# Side-chain changes in a minibinder against ribonuclease VapC

The target is the bacterial ribonuclease VapC: MSKAIVDTNILIRLIVQDDDLKKRACEKLLEKAKRHEVILYVLPVTILEIVWIMEKYYRLDKKSIKGFVVALLNTPDLKVEMEDVFRSAIEVYAEKNIKFADAVIAYWGMDKGLTAIYTYDERDFKRIEGLEVRKP

The starting binder is: MNLYDFEAESLKHYYEEVSKMDVSSEEIAEAKKLLDEALAIPDPEIRSEALSKANALLYKLKKRAEEKEKARQ

Predicted complex (target, then binder):
């Protein structure tokens, strides 16, 4: 059984309807993973990139972006590292006016037991419970 | 497939995966009810909000089942 990385371009094809052949090919890939013929991994940087693309290129609203990310996290055929971090970050991102990267930094840090942050971007981090915000 | 269809399909698969775990029969049945009720909603934004409730319960059940698994090892 092989192991492989799935990048942003593959995941985007699950929602883009401009190329039916590529969409079907990506769906077939997920079916192989469901049959345990391959183990597919989505790395943390890919989650960050896909949110950025959805925000800046596709101009999707935060609720739509949350729905897609949660759908990726719910997909049993995909192994998404740091699932709990991303579930927390995407909730705060969608419910508060916080950049996704800042939410990920906060929850990833807290997952490692780090409860204080030095930053000049105080507004975002003050909206996240459990993190002490400090200026240098 | 659009974002809302992908969300619904992924949650159906997630339900199937969680239902195979060491989970309460009563709570997994409630998750199924919430999921089925949400899937019947025609408006995709209202459906998405309803799916959120099923998702929250399924995630809770998954985490609990994972904790049981760790305690046994």
């Amino acid at each position: 059984m092989s192991k492989a990385i799935v990048d942003t371009n593959i995941l985007i094809r699950l929602i883009v309807q401009d190329d039916d052949l590529k969409k079907r090919a990506c769906e077939k890939l997920l079916e192989k993973a469901k049959r345990h013929e391959v183990i597919l991994y989505v790395l943390p940087v890919t989650i960050l990139e896909i949110v950025w693309i959805m925000e800046k290129y596709y101009r999707l609203d935060k609720k739509s972006i949350k729905g897609f990310v949660v759908a990726l996290l719910n997909t049993p055929d995909l192994k998404v590292e740091m699932e709990d971090v991303f579930r927390s970050a995407i909730e705060v991102y969608a419910e508060k006016n916080i950049k996704f990267a800042d939410a990920v930094i906060a929850y990833w840090g807290m997952d490692k037991g780090l409860t204080a942050i030095y930053t000049y971007d105080e507004r975002d981090f003050k909206r996240i419970e459990g993190l002490e915000v400090r200026k240098p | 497939m659009n974002l809302y269809d992908f969300e619904a399909e992924s949650l159906k698969h997630y339900y199937e995966e969680v239902s195979k775990m060491d989970v309460s029969s009563e709570e997994i049945a409630e998750a199924k009810k919430l999921l089925d009720e949400a899937l019947a909603i025609p408006d995709p934004e209202i459906r998405s909000e309803a799916l959120s409730k099923a998702n929250a319960l399924l995630y809770k059940l998954k985490k609990r089942a994972e904790e049981k698994e760790k305690a046994r090892q």

All structures and binding effects described here are computed predictions, not experimental measurements.

1. The starting binder is the first baseline. Y59S changes a helix 3 tyrosine that hydrogen-bonds to target D84 and rests against target R87. If this change were made, binding would probably be compromised. The candidate cannot be placed reliably on the target, perhaps because serine is too short to replace either interaction.

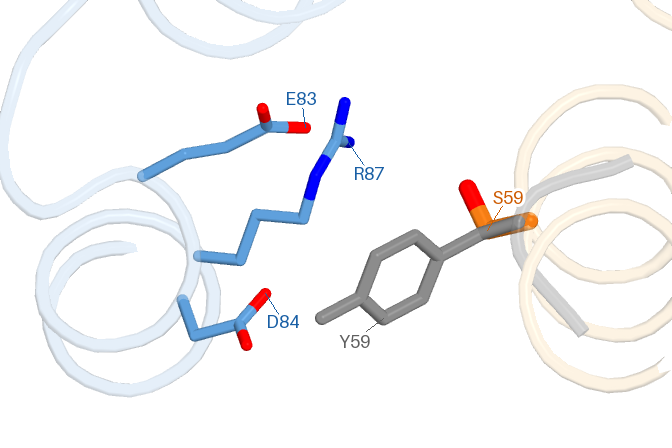
Y59S near target E83, D84 and R87, with the old side chain in gray, the new one in orange and target residues in blue. The close-ups each come from a single predicted structure, whose polar contacts are dashed; only those that persist from model to model count as bonds in the text.

2. L11D replaces a helix 1 leucine that only grazes target N74. The resulting interface is plausibly about as stable as before. The aspartate hydrogen-bonds to N74, while binder Y4 and E7 engage target S64 and G67. The cost of stripping water from the carboxylate may offset these gains, and the baseline stands.

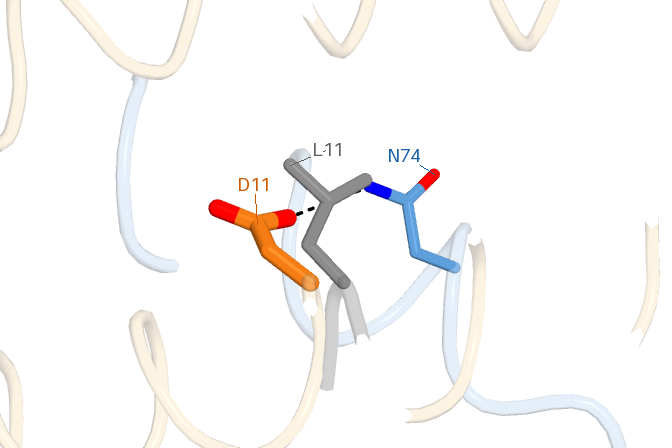
L11D beside target N74.

3. E17K and E49N are made together. E17, in helix 1, lies against target P76, and E49, in helix 3, forms a salt bridge with target K63. The complex is likely about as tight as with the baseline, which is kept. K17 has no lasting partner and N49 only brushes target K63, while the binder's own K63 settles against target D84. Neither original contact seems essential here.

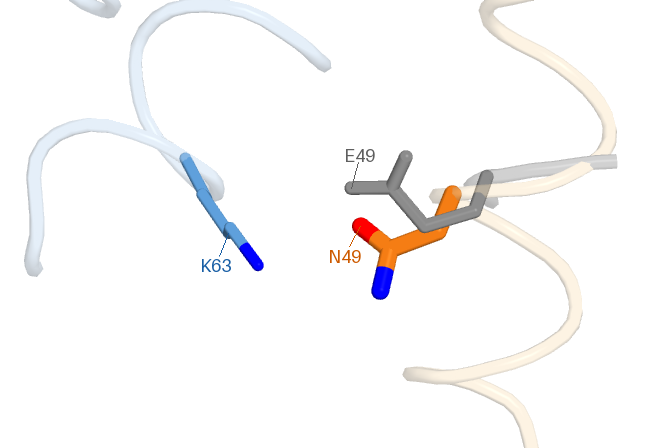
E49N beside target K63.

4. E7L and S10F both alter helix 1. E7 skims target G67 and A71, while S10 sits against A71 and hydrogen-bonds to target T75. With both changes, binding would probably be severely compromised. No dependable binding arrangement emerges. A phenyl ring may not fit where serine approaches the target helix, although the two changes cannot be separated.

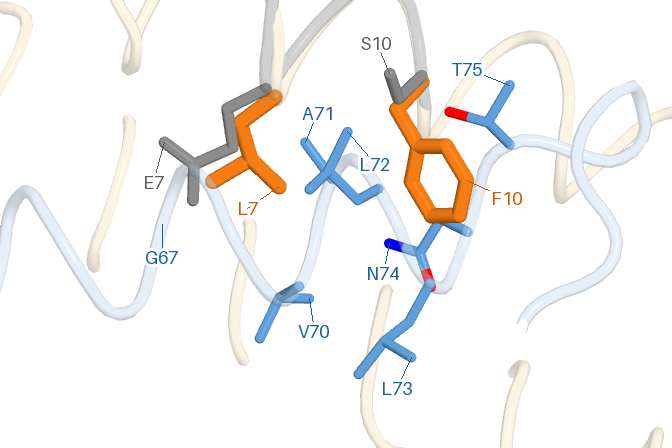
S10F and E7L, laid onto the earlier design's pose, with target G67 and V70 through T75.

5. K62M changes the helix 3 lysine that pairs with target E83. The interface is plausibly less stable afterward, and the binder's position becomes uncertain. Methionine has similar reach but no charge, which suggests that this acidic site needs a positive partner.

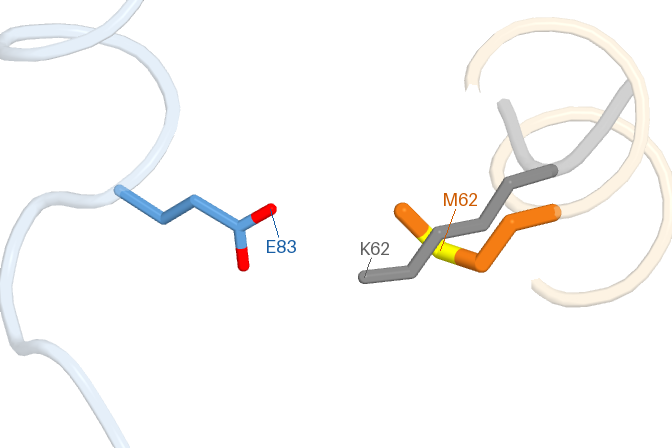
K62M beside target E83.

6. N2W alters a residue in the N-terminal loop that makes glancing contact with target Q17. The complex is likely much as tight as before, so the baseline is unchanged. The tryptophan spreads over target V16, Q17, D20 and K23, and binder Y4 hydrogen-bonds to target S64. Covering this largely polar surface from a flexible terminus may be worth little.

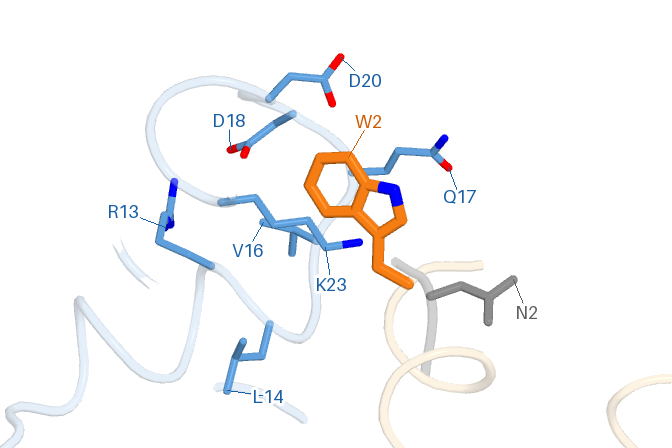
N2W with nearby target residues, including V16, Q17, D20 and K23.

7. S10L changes only the helix 1 serine that contacts target A71 and T75. Binding would probably suffer, and no trustworthy pose is found. Leucine, like phenylalanine in candidate 4, adds bulk and removes the hydroxyl, so the site appears to suit a small hydrogen-bonding residue.

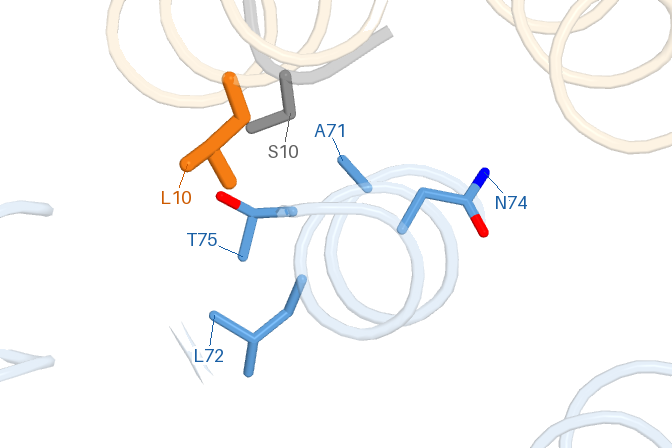
S10L with target A71, L72, N74 and T75.

8. S52E replaces a helix 3 serine that scarcely reaches target K66. The interface after this change is plausibly far more stable. The glutamate forms a salt bridge with K66, and binder H13 gains contact with target K34. Greater length and a complementary charge probably let position 52 engage a lysine that was previously underused. This candidate becomes the baseline.

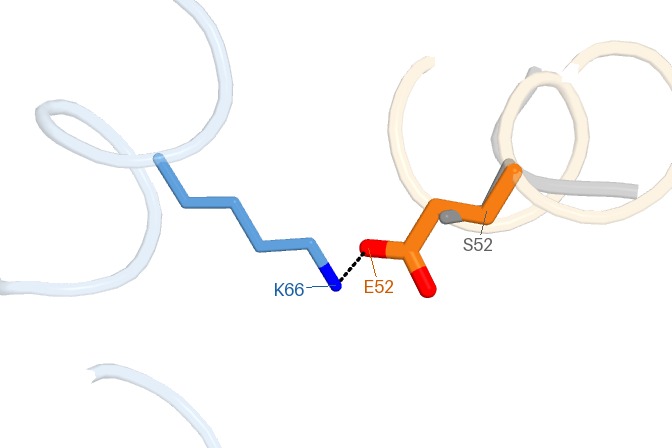
S52E beside target K66.

9. Y4I changes a helix 1 tyrosine in light contact with target S64. The complex is likely looser than with the baseline. Isoleucine makes no persistent contact with the target. So faint a lost contact explains little, though tyrosine's ability to hydrogen-bond to S64, seen in candidates 2 and 6, may matter.

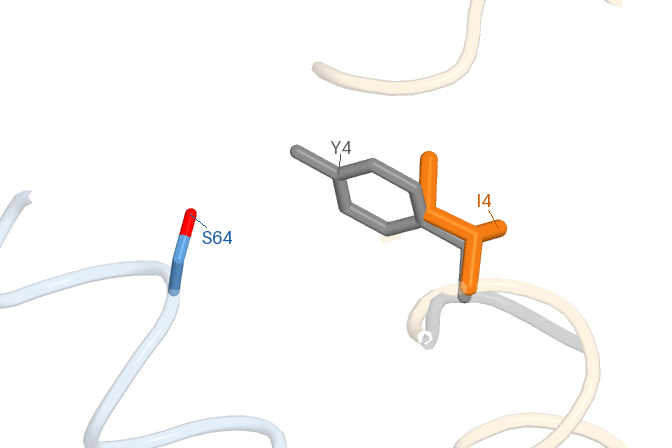
Y4I beside target S64.

10. Y14K replaces the helix 1 tyrosine that leans on target N74. If it were made, binding would probably be greatly weakened. Lysine still contacts N74 but brings a positive charge close to target R87. Binder L3 and S10 gain contacts with target I15 and N74, while binder K62 loses its salt bridge to target E83. Repulsion may add to the cost of removing the tyrosine side chain.

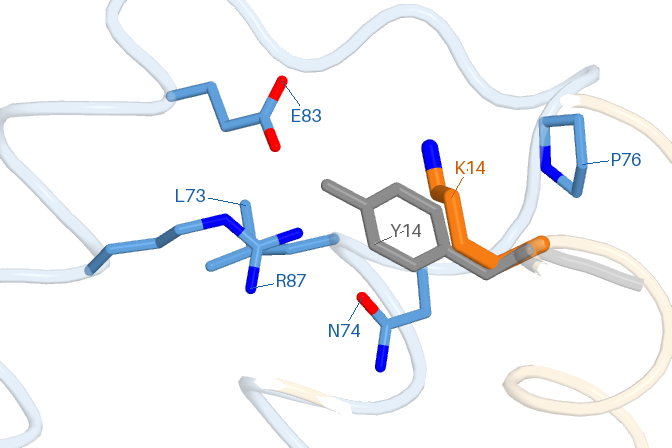
Y14K with target L73, N74, P76, E83 and R87.

11. L3Y and Y59W are combined. L3, in helix 1, nestles against target S64 and F68, while Y59, in helix 3, contacts target D84 and R87. The interface is plausibly far less stable. Y3 keeps its partners and adds target G67, and W59 still hydrogen-bonds to D84 and lies against R87. Further contacts appear elsewhere, so lost interactions do not explain the result. Either larger side chain may strain the fit.

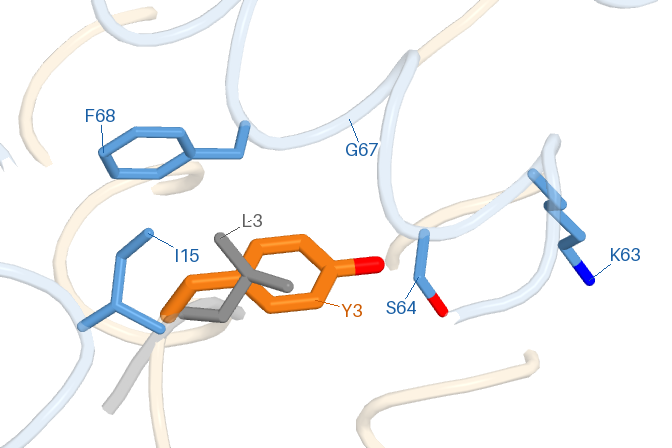
L3Y with target I15, K63, S64, G67 and F68.

12. Y14F removes only the hydroxyl from the tyrosine beside target N74. The complex is likely much looser than with the baseline. The ring still meets N74, so the contacts offer no direct explanation. Taken with Y14K, the result suggests that the hydroxyl matters, perhaps as a polar partner for nearby target E83 and R87.

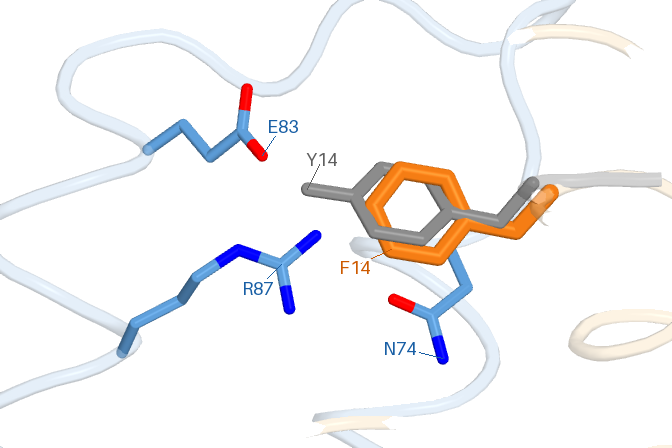
Y14F with target N74, E83 and R87.

13. F6Y and E52W are made together. F6, in helix 1, occupies a hydrophobic patch formed by target L14, L30, F68, A71 and L72, and E52 pairs with target K66. Binding would probably be impaired. Y6 loses L30 and hydrogen-bonds to target T75, while binder S10 loses its bond to T75 and binder H13 leaves target K34. W52 lies along target K63 and K66 without a salt bridge. The lost charge pair is a likely cause, but the added hydroxyl may also contribute.

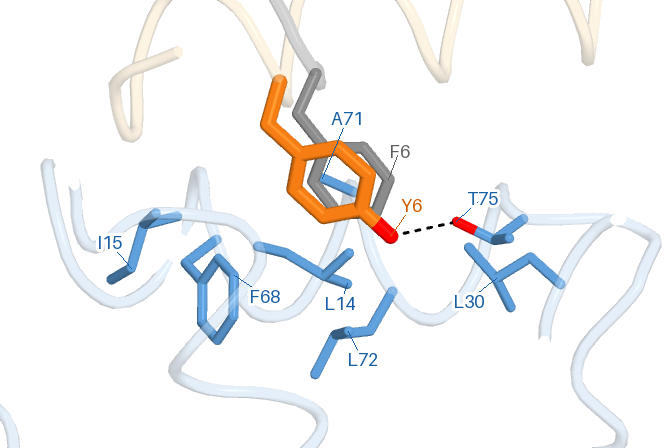
F6Y with target L14, I15, L30, F68, A71, L72 and T75.

14. H13V changes a helix 1 histidine that contacts target K34 and P76. The interface is plausibly less stable than before. Valine keeps the P76 contact but loses K34. That loss need not be the cause, since a β-branched side chain may also fit awkwardly in this helix so close to the target.

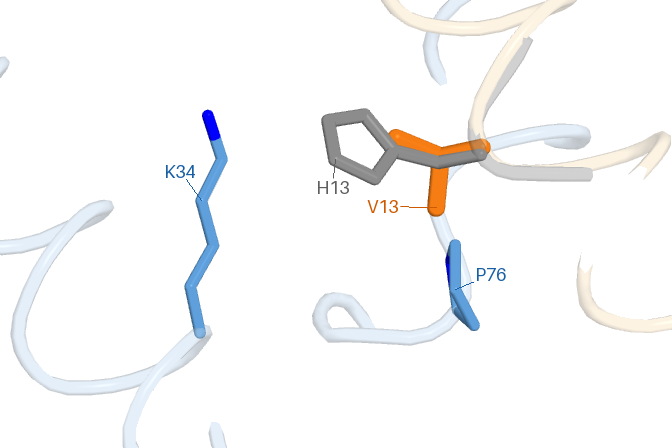
H13V with target K34 and P76.

15. M1F is paired with N55Q. M1, in the terminal loop, hydrogen-bonds through its backbone to target K23 and E27 and rests on E27. N55, in helix 3, hydrogen-bonds to target N74. The complex is likely looser than with the baseline. F1 moves to target I15, V16, Y58 and L60, and binder N2 and F6 also engage I15. Q55 contacts target V70 and gives up N74. The new packing may not repay the lost hydrogen bonds, though neither change is tested alone.

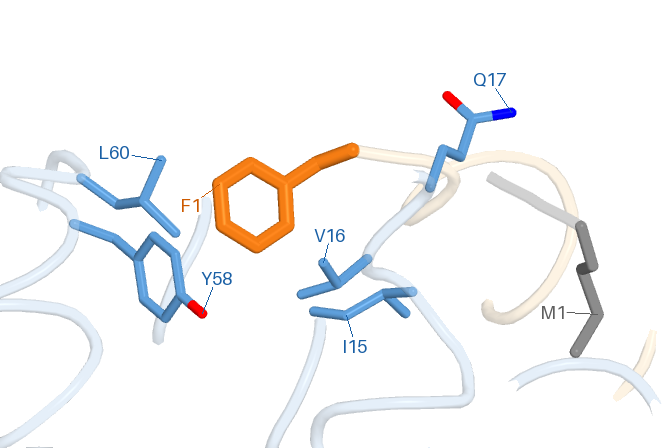
M1F, with the old binder laid onto the new pose, near target I15, V16, Q17, Y58 and L60.

16. H13G removes the helix 1 side chain that meets target K34 and P76. If it were made, binding would probably be improved. Glycine only skims P76, and binder L3 gains contact with target I15. Both valine and glycine lose K34, so that contact cannot explain their opposite outcomes. Removing bulk may let helix 1 seat better, despite glycine's low helix propensity. The change joins S52E in the baseline.

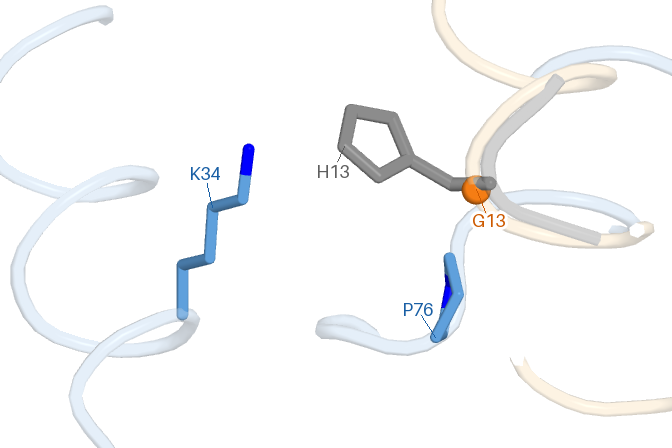
H13G with target K34 and P76.

17. V18I, in helix 1, and R47Q, in helix 3, change residues with no sustained target contact. The interface is plausibly more stable with the pair. Neither new residue engages the target, but binder Y14 gains a hydrogen bond to target R87. The benefit may be indirect, through the binder's internal packing or charge, and cannot be assigned to either change. Both are carried into the baseline.

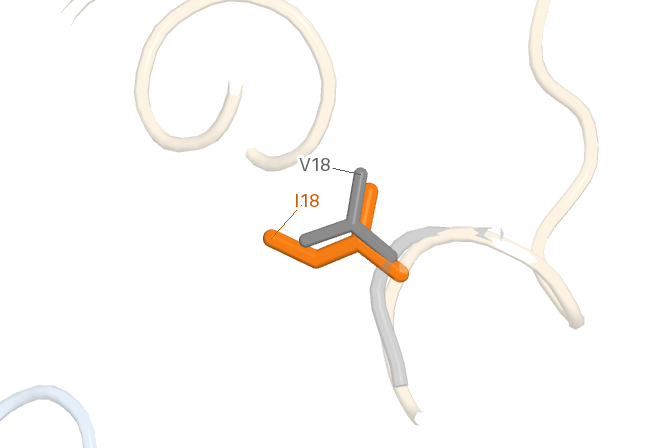
V18I, with no target residue close enough to be drawn.

18. E49M replaces the helix 3 glutamate paired with target K63. The complex is likely looser than with the baseline. Methionine only grazes K63, and binder Y14 loses a hydrogen bond to target E83, although binder M1 gains contact with target E27. Candidate 3 lost the same salt bridge without a predicted penalty, albeit alongside E17K and on an earlier baseline. Methionine's nonpolar character or the disturbance at Y14 may therefore matter more than the lost charge.

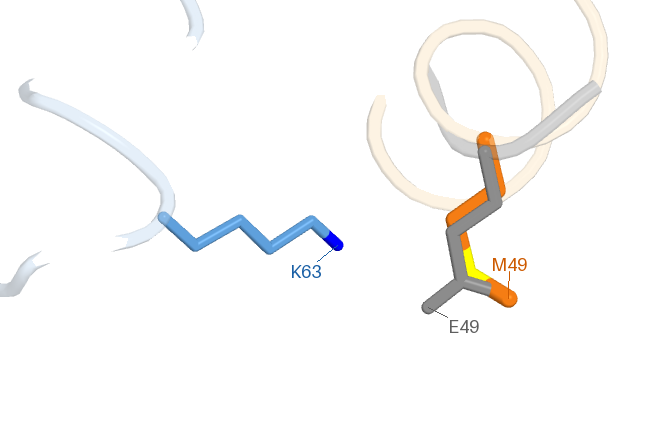
E49M beside target K63.

The best design overall is candidate 17, which carries H13G, V18I, R47Q and S52E and is predicted to bind far better than the starting binder, in a confidently modelled pose.

Its sequence is: MNLYDFEAESLKGYYEEISKMDVSSEEIAEAKKLLDEALAIPDPEIQSEALEKANALLYKLKKRAEEKEKARQ

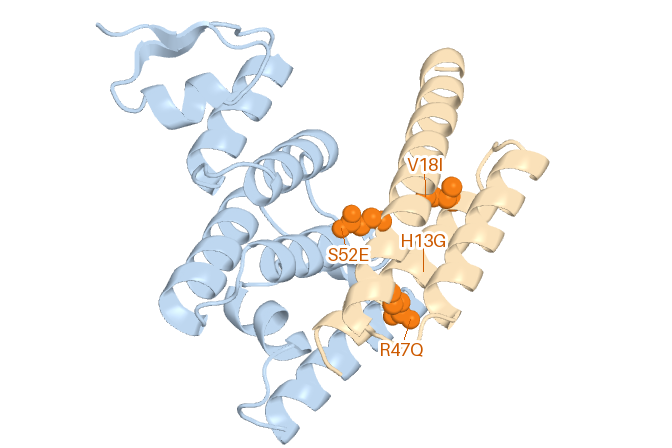
The final complex, with the target in pale blue, the binder in pale orange and side chains that differ from the start as orange spheres.

Against VapC, the predictions favor a compact hydrophobic anchor on helix 1. Binder L3 and F6 together cover target L14, I15, F68, A71 and L72, and enlarging either is disfavored, though only tested alongside other changes. Position 10 is best kept small and polar, with serine hydrogen-bonding to the backbone of target A71. Glycine is preferred at 13 and tyrosine at 4. Position 14 favors tyrosine with its hydroxyl, which in the final model lies against target N74 and hydrogen-bonds to target E83 and R87.

On helix 3, the predictions favor complementary charges and hydrogen bonds. Glutamate at 52, facing target K66, gives the largest predicted gain. Binder K62 and K63 pair with target E83 and D84, binder Y59 spans D84 and R87, and binder N55 bonds to target N74. Position 49 suits a polar residue facing target K63. The changes to avoid are bulk at 10, loss of tyrosine at 14 or 59, and nonpolar replacements for the charged residues at 49, 52 and 62. Additional contacts alone do not reliably improve predicted binding.